A tryptophan in the target, a WxL domain-containing protein, lies on a strand that pairs with the third strand of a 70-residue minibinder. All structures and binding effects described here are computed predictions, not experimental findings.

Target sequence: MTIPPLTIKSSSTAVNLSVSDLAALTSDSDAVNWLVKQAGVVATNPSNANDTMTYHASESGLVALFKGLADNQSTTVHIYATSASGLTSDKIALQVTKLAGTLSFGQLTTNMSFGDLKVPLTPQVYQPTNPLAISVTDTRATGAKWYLYVSATPLTSTTVSGRTLKGDLVYRDGSAQTVLTNQATLVQQGQKVAGTTDTVVTDDWSTTKGIGLSAQPGIYADTYQGTLSWTLSDTPDK

Starting binder: MNLDEKELLKKQLEAIFEFKKLAKKSKKDYLEKTYKFKDKNGNEIKLVAERRGDKPKFRYYKKQFVEIKL

This is the structural model for those sequences.
Amino acid sequence: MTIPPLTIKSSSTAVNLSVSDLAALTSDSDAVNWLVKQAGVVATNPSNANDTMTYHASESGLVALFKGLADNQSTTVHIYATSASGLTSDKIALQVTKLAGTLSFGQLTTNMSFGDLKVPLTPQVYQPTNPLAISVTDTRATGAKWYLYVSATPLTSTTVSGRTLKGDLVYRDGSAQTVLTNQATLVQQGQKVAGTTDTVVTDDWSTTKGIGLSAQPGIYADTYQGTLSWTLSDTPDK
Amino acid sequence: MNLDEKELLKKQLEAIFEFKKLAKKSKKDYLEKTYKFKDKNGNEIKLVAERRGDKPKFRYYKKQFVEIKL
């Protein structure tokens, strides 16, 4: 009577390696454990269900191998198990594909409203009244930089042709206030941090930071509209 | 067509790869191409890819409507 060998199977034969996944792999054993988990690799001893498994790769230097891949390049890694009872499994071939990182908008609330305002008696800066979310999603390598800009059209009447609002959209940052025009204004810059993919720019907006309406006395009561254009860039202007 | 976040990421990667390939083949001093997508909410995102010299640059644009009632 012979003892059956270990069995080995996986849920998938292909896995994707993100920039964040690779950055978290500090040893070859980390790489093996990650791959076993991602592909759903399971080895069993059919003669002893309590036998415990240790997983290995046939290839050495896995972290260096993965770091050397070009964007969207694949390599094959062979995984096998050894058991506490002294058995060894067959090898299972897994394809690992290195993904490129990207920069993109996450959330951007499409409308900005200031509610029902009254024409001011003195110069005022009003705040938006609706909830706003503007965020940046970044899956690039740690240290990659991004820049967020805004520009604005004039605020024009919806009822009277040629009427523009006596006031401006502004960006405030503490005591600094910049009138928004058709020229880009830098709102925020950032840098990819390990383990973080999203930055919500609007989370620190307050009465002293963010978009406001600088309104003057003498505005005609009316409805006005305009557009903010948001630009997310991987390089600075200039 | 409105895209969820995973589909939008895939389309952006395809556009970036396409542009890098075009920029590598082109002998022009300057190359620019614009790609347009819609997110899951139907909002337009515009990706402008440009290359002058040897490094491509990518910029994304999104519009926000502002209404003021007085």
């Amino acid at each position: 009577m012979t003892i059956p060998p270990l069995t080995i199977k996986s849920s998938s034969t292909a896995v994707n390696l993100s920039v964040s996944d690779l950055a978290a792999l500090t040893s070859d054993s980390d790489a093996v454990n990650w791959l076993v988990k991602q592909a759903g690799v399971v080895a069993t001893n059919p003669s002893n269900a309590n036998d415990t498994m240790t997983y290995h790769a046939s290839e050495s230097g896995l972290v260096a191998l993965f770091k050397g891949l070009a964007d969207n390049q694949s390599t094959t890694v062979h995984i096998y198990a050894t058991s506490a009872s002294g058995l060894t499994s067959d090898k299972i071939a897994l394809q690992v594909t290195k993904l490129a990182g990207t920069l993109s908008f996450g959330q951007l609330t499409t409308n900005m409203s200031f509610g029902d305002l009254k024409v001011p008696l003195t110069p005022q800066v009003y705040q938006p009244t609706n909830p706003l979310a503007i965020s940046v999603t970044d899956t690039r390598a740690t240290g990659a930089k991004w820049y967020l800009y805004v520009s604005a059209t004039p605020l024009t009447s919806t009822t009277v042709s040629g009427r523009t609002l006596k006031g401006d959209l502004v960006y405030r940052d503490g005591s600094a206030q910049t009138v928004l025009t058709n020229q880009a204004t830098l709102v925020q810059q950032g840098q990819k941090v390990a383990g973080t993919t999203d930055t919500v720019v609007t989370d620190d907006w307050s009465t002293t930071k963010g978009i406001g309406l600088s309104a003057q006395p003498g505005i005609y009561a009316d409805t006005y509209q305009g557009t903010l254009s948001w630009t997310l860039s991987d390089t600075p202007d200039k | 067509m409105n895209l969820d976040e995973k589909e939008l990421l895939k389309k952006q990667l395809e556009a970036i790869f396409e542009f890098k390939k075009l920029a590598k083949k082109s002998k022009k001093d300057y190359l620019e191409k614009t790609y347009k997508f819609k997110d899951k909410n139907g909002n337009e995102i515009k990706l402008v890819a440009e290359r002058r010299g040897d490094k491509p640059k990518f910029r994304y644009y999104k519009k926000q409507f502002v209404e003021i009632k007085l």

That tryptophan is Trp230. Each mutant is made from, and compared with, the best design so far, and its replacements are carried forward only if predicted binding improves.

What would you expect if Q64E were applied to the binder?

Prediction: Weaker binding, likely. On the binder's third strand, Gln64 touches target Leu108, Met112, Leu228 and Trp230. Glutamate keeps a hydrogen bond to Trp230 but packs against only Leu228 of that group, suggesting that a charge suits these nonpolar surroundings poorly.

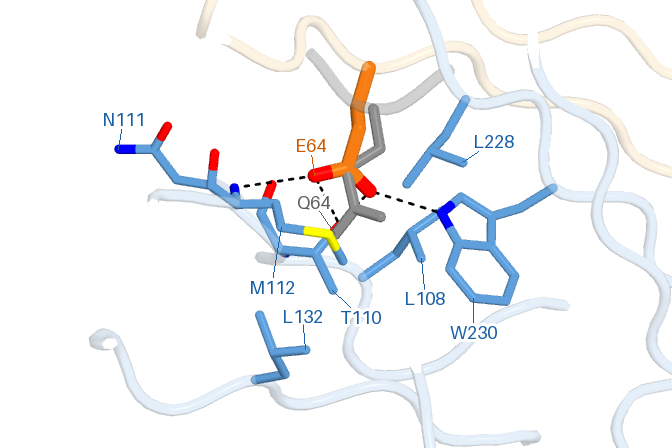
Q64E near target Leu108, Met112, Leu228 and Trp230, with the old side chain gray, the new one orange and target residues blue. In every panel, a dashed line is a polar contact in that particular model; only those that persist from model to model count as bonds in the text.

Does Y61F strengthen or weaken the complex?

Prediction: It does neither. Both rings rest against target Thr231, so the hydroxyl at this strand position appears dispensable.

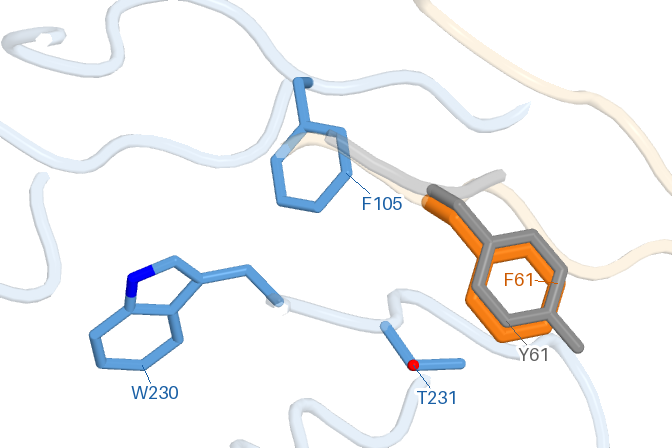
Y61F beside target Phe105, Trp230 and Thr231.

For V66L, which way does binding move?

Prediction: Downward. Leucine keeps valine's contacts with target Met112, Leu169 and Leu228 and adds Leu155, but neighboring binder Glu67 loses its backbone hydrogen bond to Met112. The larger side chain may disturb strand pairing.

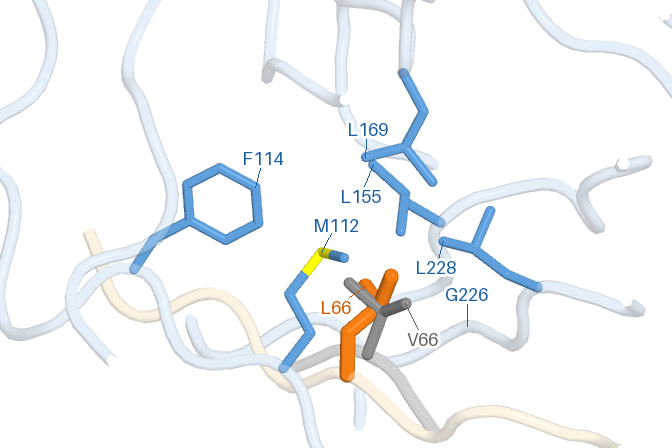
V66L among target Met112, Leu155, Leu169 and Leu228.

How does Q12H+F65Y fare against the best design so far?

Prediction: About equally. Position 12, in the binder's first helix, only grazes the target either way. Tyr65 keeps the backbone hydrogen bonds to target Thr110 and Met112, which need no particular side chain.

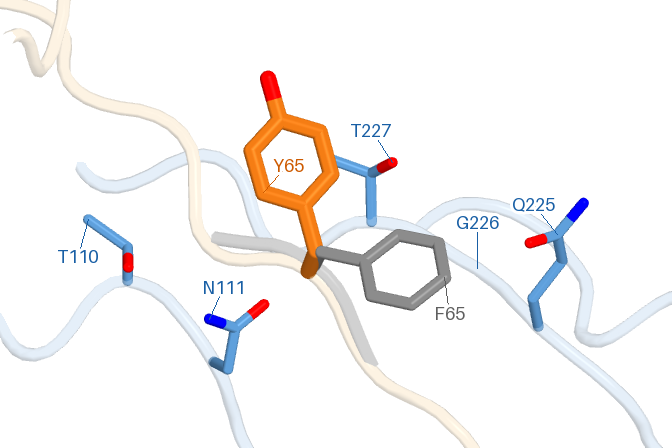
F65Y near target Thr110, Asn111 and Gln225.

Could F65L boost affinity for the target?

Prediction: No, binding likely stays level. Leucine preserves the same backbone bonds and touches target Gln225, while contacts elsewhere come and go. An aromatic ring seems unnecessary here.

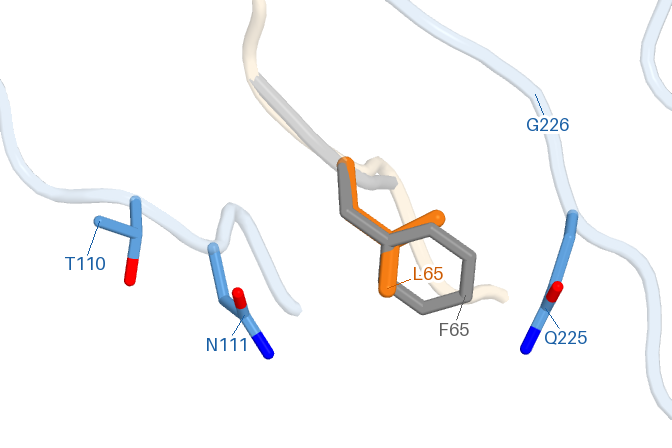
F65L near target Thr110, Asn111 and Gln225.

What would you expect from R59L+Q64Y?

Prediction: Much weaker binding. Binder Arg59 originally lies against target Thr231 and Ser233, and Gln64 hydrogen-bonds to Trp230. The mutant cannot be placed reliably, so its contacts are unknown. Tyrosine may be too bulky for glutamine's place, but neither replacement is isolated.

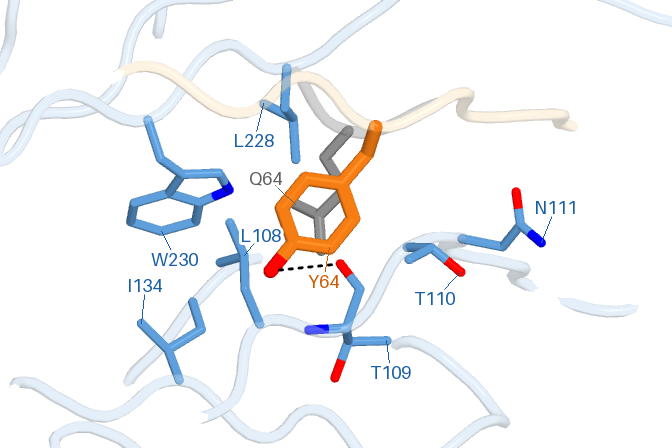
Q64Y with target Leu108, Leu228 and Trp230.

Does Q12H+K69G strengthen or weaken the complex?

Prediction: It weakens it. Binder His12 remains peripheral, while Gly69 keeps the backbone bond to target Leu117 and adds one to Gly115. Glycine's flexibility may destabilize the strand despite that gain, though K69G is not tested alone.

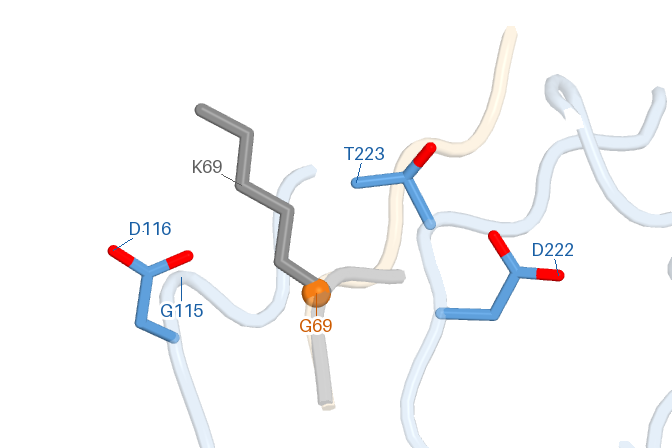
K69G near target Gly115, Asp116 and Asp222.

In which direction does L9Q+K62R shift binding?

Prediction: Upward, and both replacements are carried forward. In the binder's helix, Gln9 gives up leucine's contact with target Thr102. On the strand, Arg62 lies against target Phe105 and Leu108 as lysine did, and Tyr60 gains packing with Leu232. Arginine's flat guanidinium group may suit an aromatic neighbor, but either replacement could be responsible.

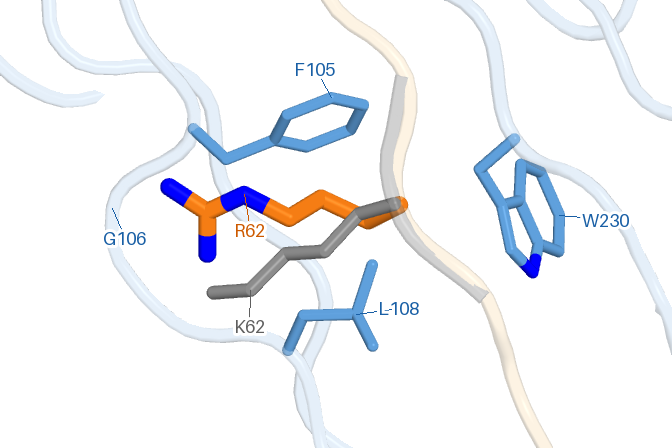
K62R beside target Phe105, Leu108 and Trp230.

How does R59H+R62E compare with the best design so far?

Prediction: It fares worse. Binder His59 gains a hydrogen bond to target Ser233 but loses contact with Thr231. Glu62 keeps arginine's partners while reversing its charge. The lost packing, the reversed charge or both may matter.

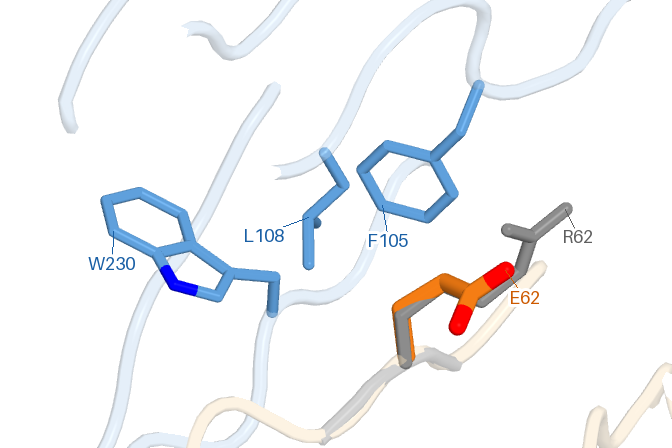
R62E beside target Phe105, Leu108 and Trp230.

Could F58L raise the binder's affinity?

Prediction: No, it likely reduces binding sharply. Both residues make the same backbone hydrogen bonds from the binder's strand to target Asp234, so the contacts do not explain the loss.

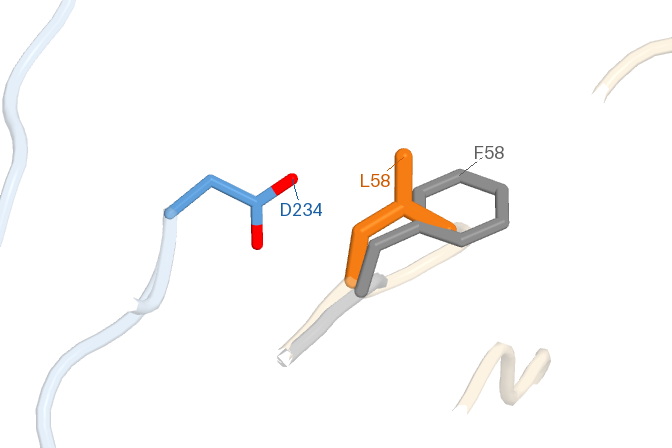
F58L beside target Asp234.

What would you expect if the binder carried R62V?

Prediction: Weaker binding, likely. Valine still touches target Phe105 and Leu108 and adds packing with Trp230, but binder Phe58 loses a backbone bond to Asp234, and binder Tyr60 its packing with Leu232. A longer side chain may seat this stretch better.

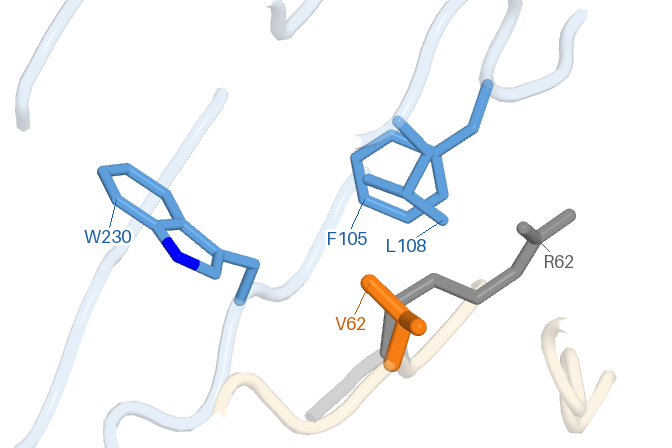
R62V beside target Phe105, Leu108 and Trp230.

Does F17Q tighten or loosen the complex?

Prediction: It does neither. On the binder's helix, Phe17 touches target Asn72, whereas glutamine finds no lasting partner. That contact seems to contribute little in this design.

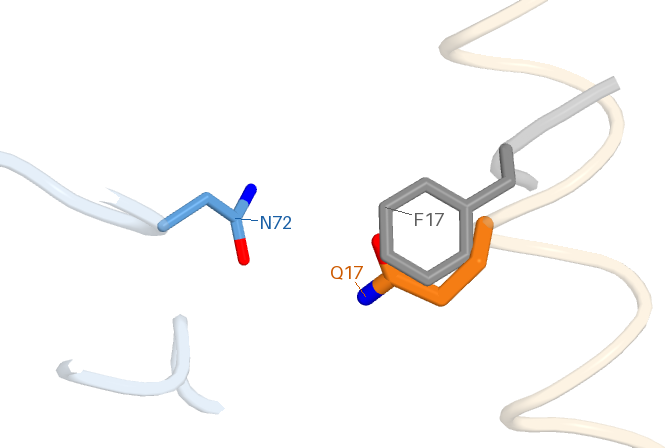
F17Q near target Asn72.

For K20H+L70S, which way does binding change?

Prediction: Neither way. Binder helix position 20 loses only a glancing contact with target Asp71. At the binder's tip, Ser70 gives up packing against target Leu117, Val119 and Ile219 but hydrogen-bonds to the backbone of Tyr220 and Asp222, which may compensate.

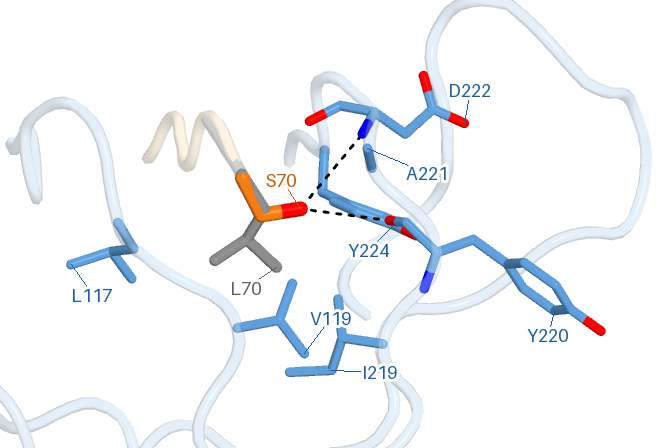
L70S among target Leu117, Val119, Ile219, Tyr220 and Asp222.

How does the Y60F mutant fare?

Prediction: It fares better and is carried forward. Removing the hydroxyl costs a hydrogen bond to the backbone of target Leu103, but the ring keeps its packing with Leu103, Phe105 and Leu232 and adds Ser104. Binder Ile16 also reaches target Thr102. A wholly nonpolar ring may settle more comfortably here.

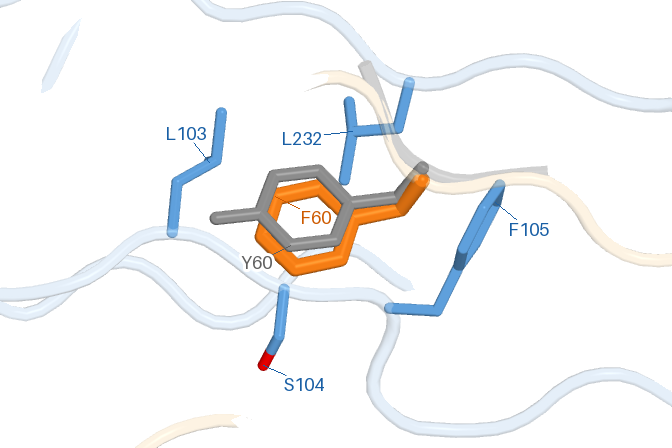
Y60F among target Leu103, Ser104, Phe105 and Leu232.

Could L13F+F60Y boost binding?

Prediction: No, it likely reduces it. On the binder's helix, Phe13 keeps contact with target Thr102 and adds Ala100. Binder Tyr60 regains its bond to Leu103 but loses Ser104. Undoing Y60F plausibly explains the decline, leaving the effect of L13F uncertain.

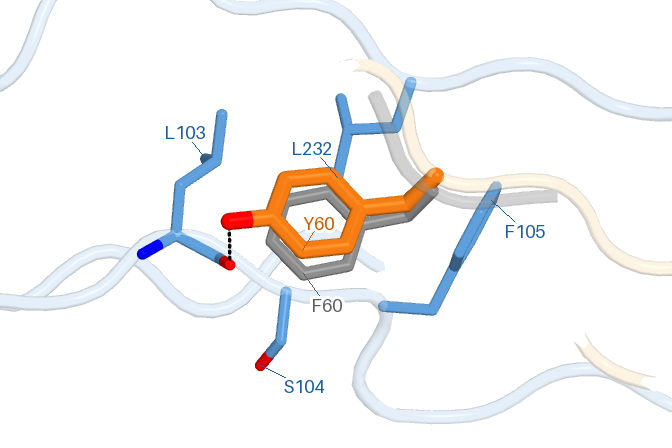
F60Y among target Leu103, Ser104, Phe105 and Leu232.

What would you expect from L13E?

Prediction: Stronger binding, probably, and the replacement is kept. Where leucine touches only target Thr102, glutamate also reaches Ser18, Val19 and Leu99 and hydrogen-bonds to the Val19 backbone. Binder Lys10 gains contacts with target Asn16 and Ser18. The carboxylate, a good hydrogen-bond acceptor, may anchor the helix on this patch.

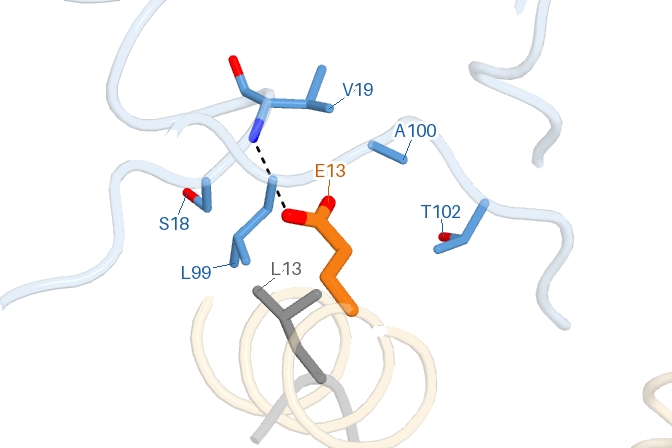
L13E near target Ser18, Val19, Leu99 and Thr102.

The best design overall carries L9Q+L13E+Y60F+K62R. Its interface is modelled with confidence, and it is predicted to bind far better than the starting binder.

Final binder: MNLDEKELQKKQEEAIFEFKKLAKKSKKDYLEKTYKFKDKNGNEIKLVAERRGDKPKFRFYRKQFVEIKL

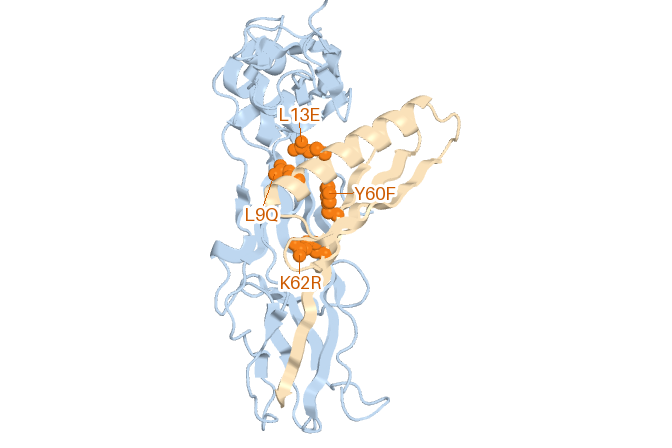
The final complex, with the target pale blue, the binder pale orange and side chains that differ from the start as orange spheres.

Against this target, the predictions favor a long binder strand, spanning positions 58 to 70, held by backbone hydrogen bonds. Along it they prefer phenylalanine at 58 and 60, neutral glutamine at 64 beside target Trp230, and compact valine at 66. Arginine is favored over valine at 62, although its gain over lysine comes only together with L9Q. On the helix, they favor glutamate at 13, reaching the backbone of target Val19. Binder positions 61, 65 and 70 appear more forgiving.

The predictions argue against leucine at 58 or 66 and a negative charge at 64. Less certainly, because each comes with a second replacement, they also disfavor glutamate at 62, tyrosine at 64 and glycine at 69.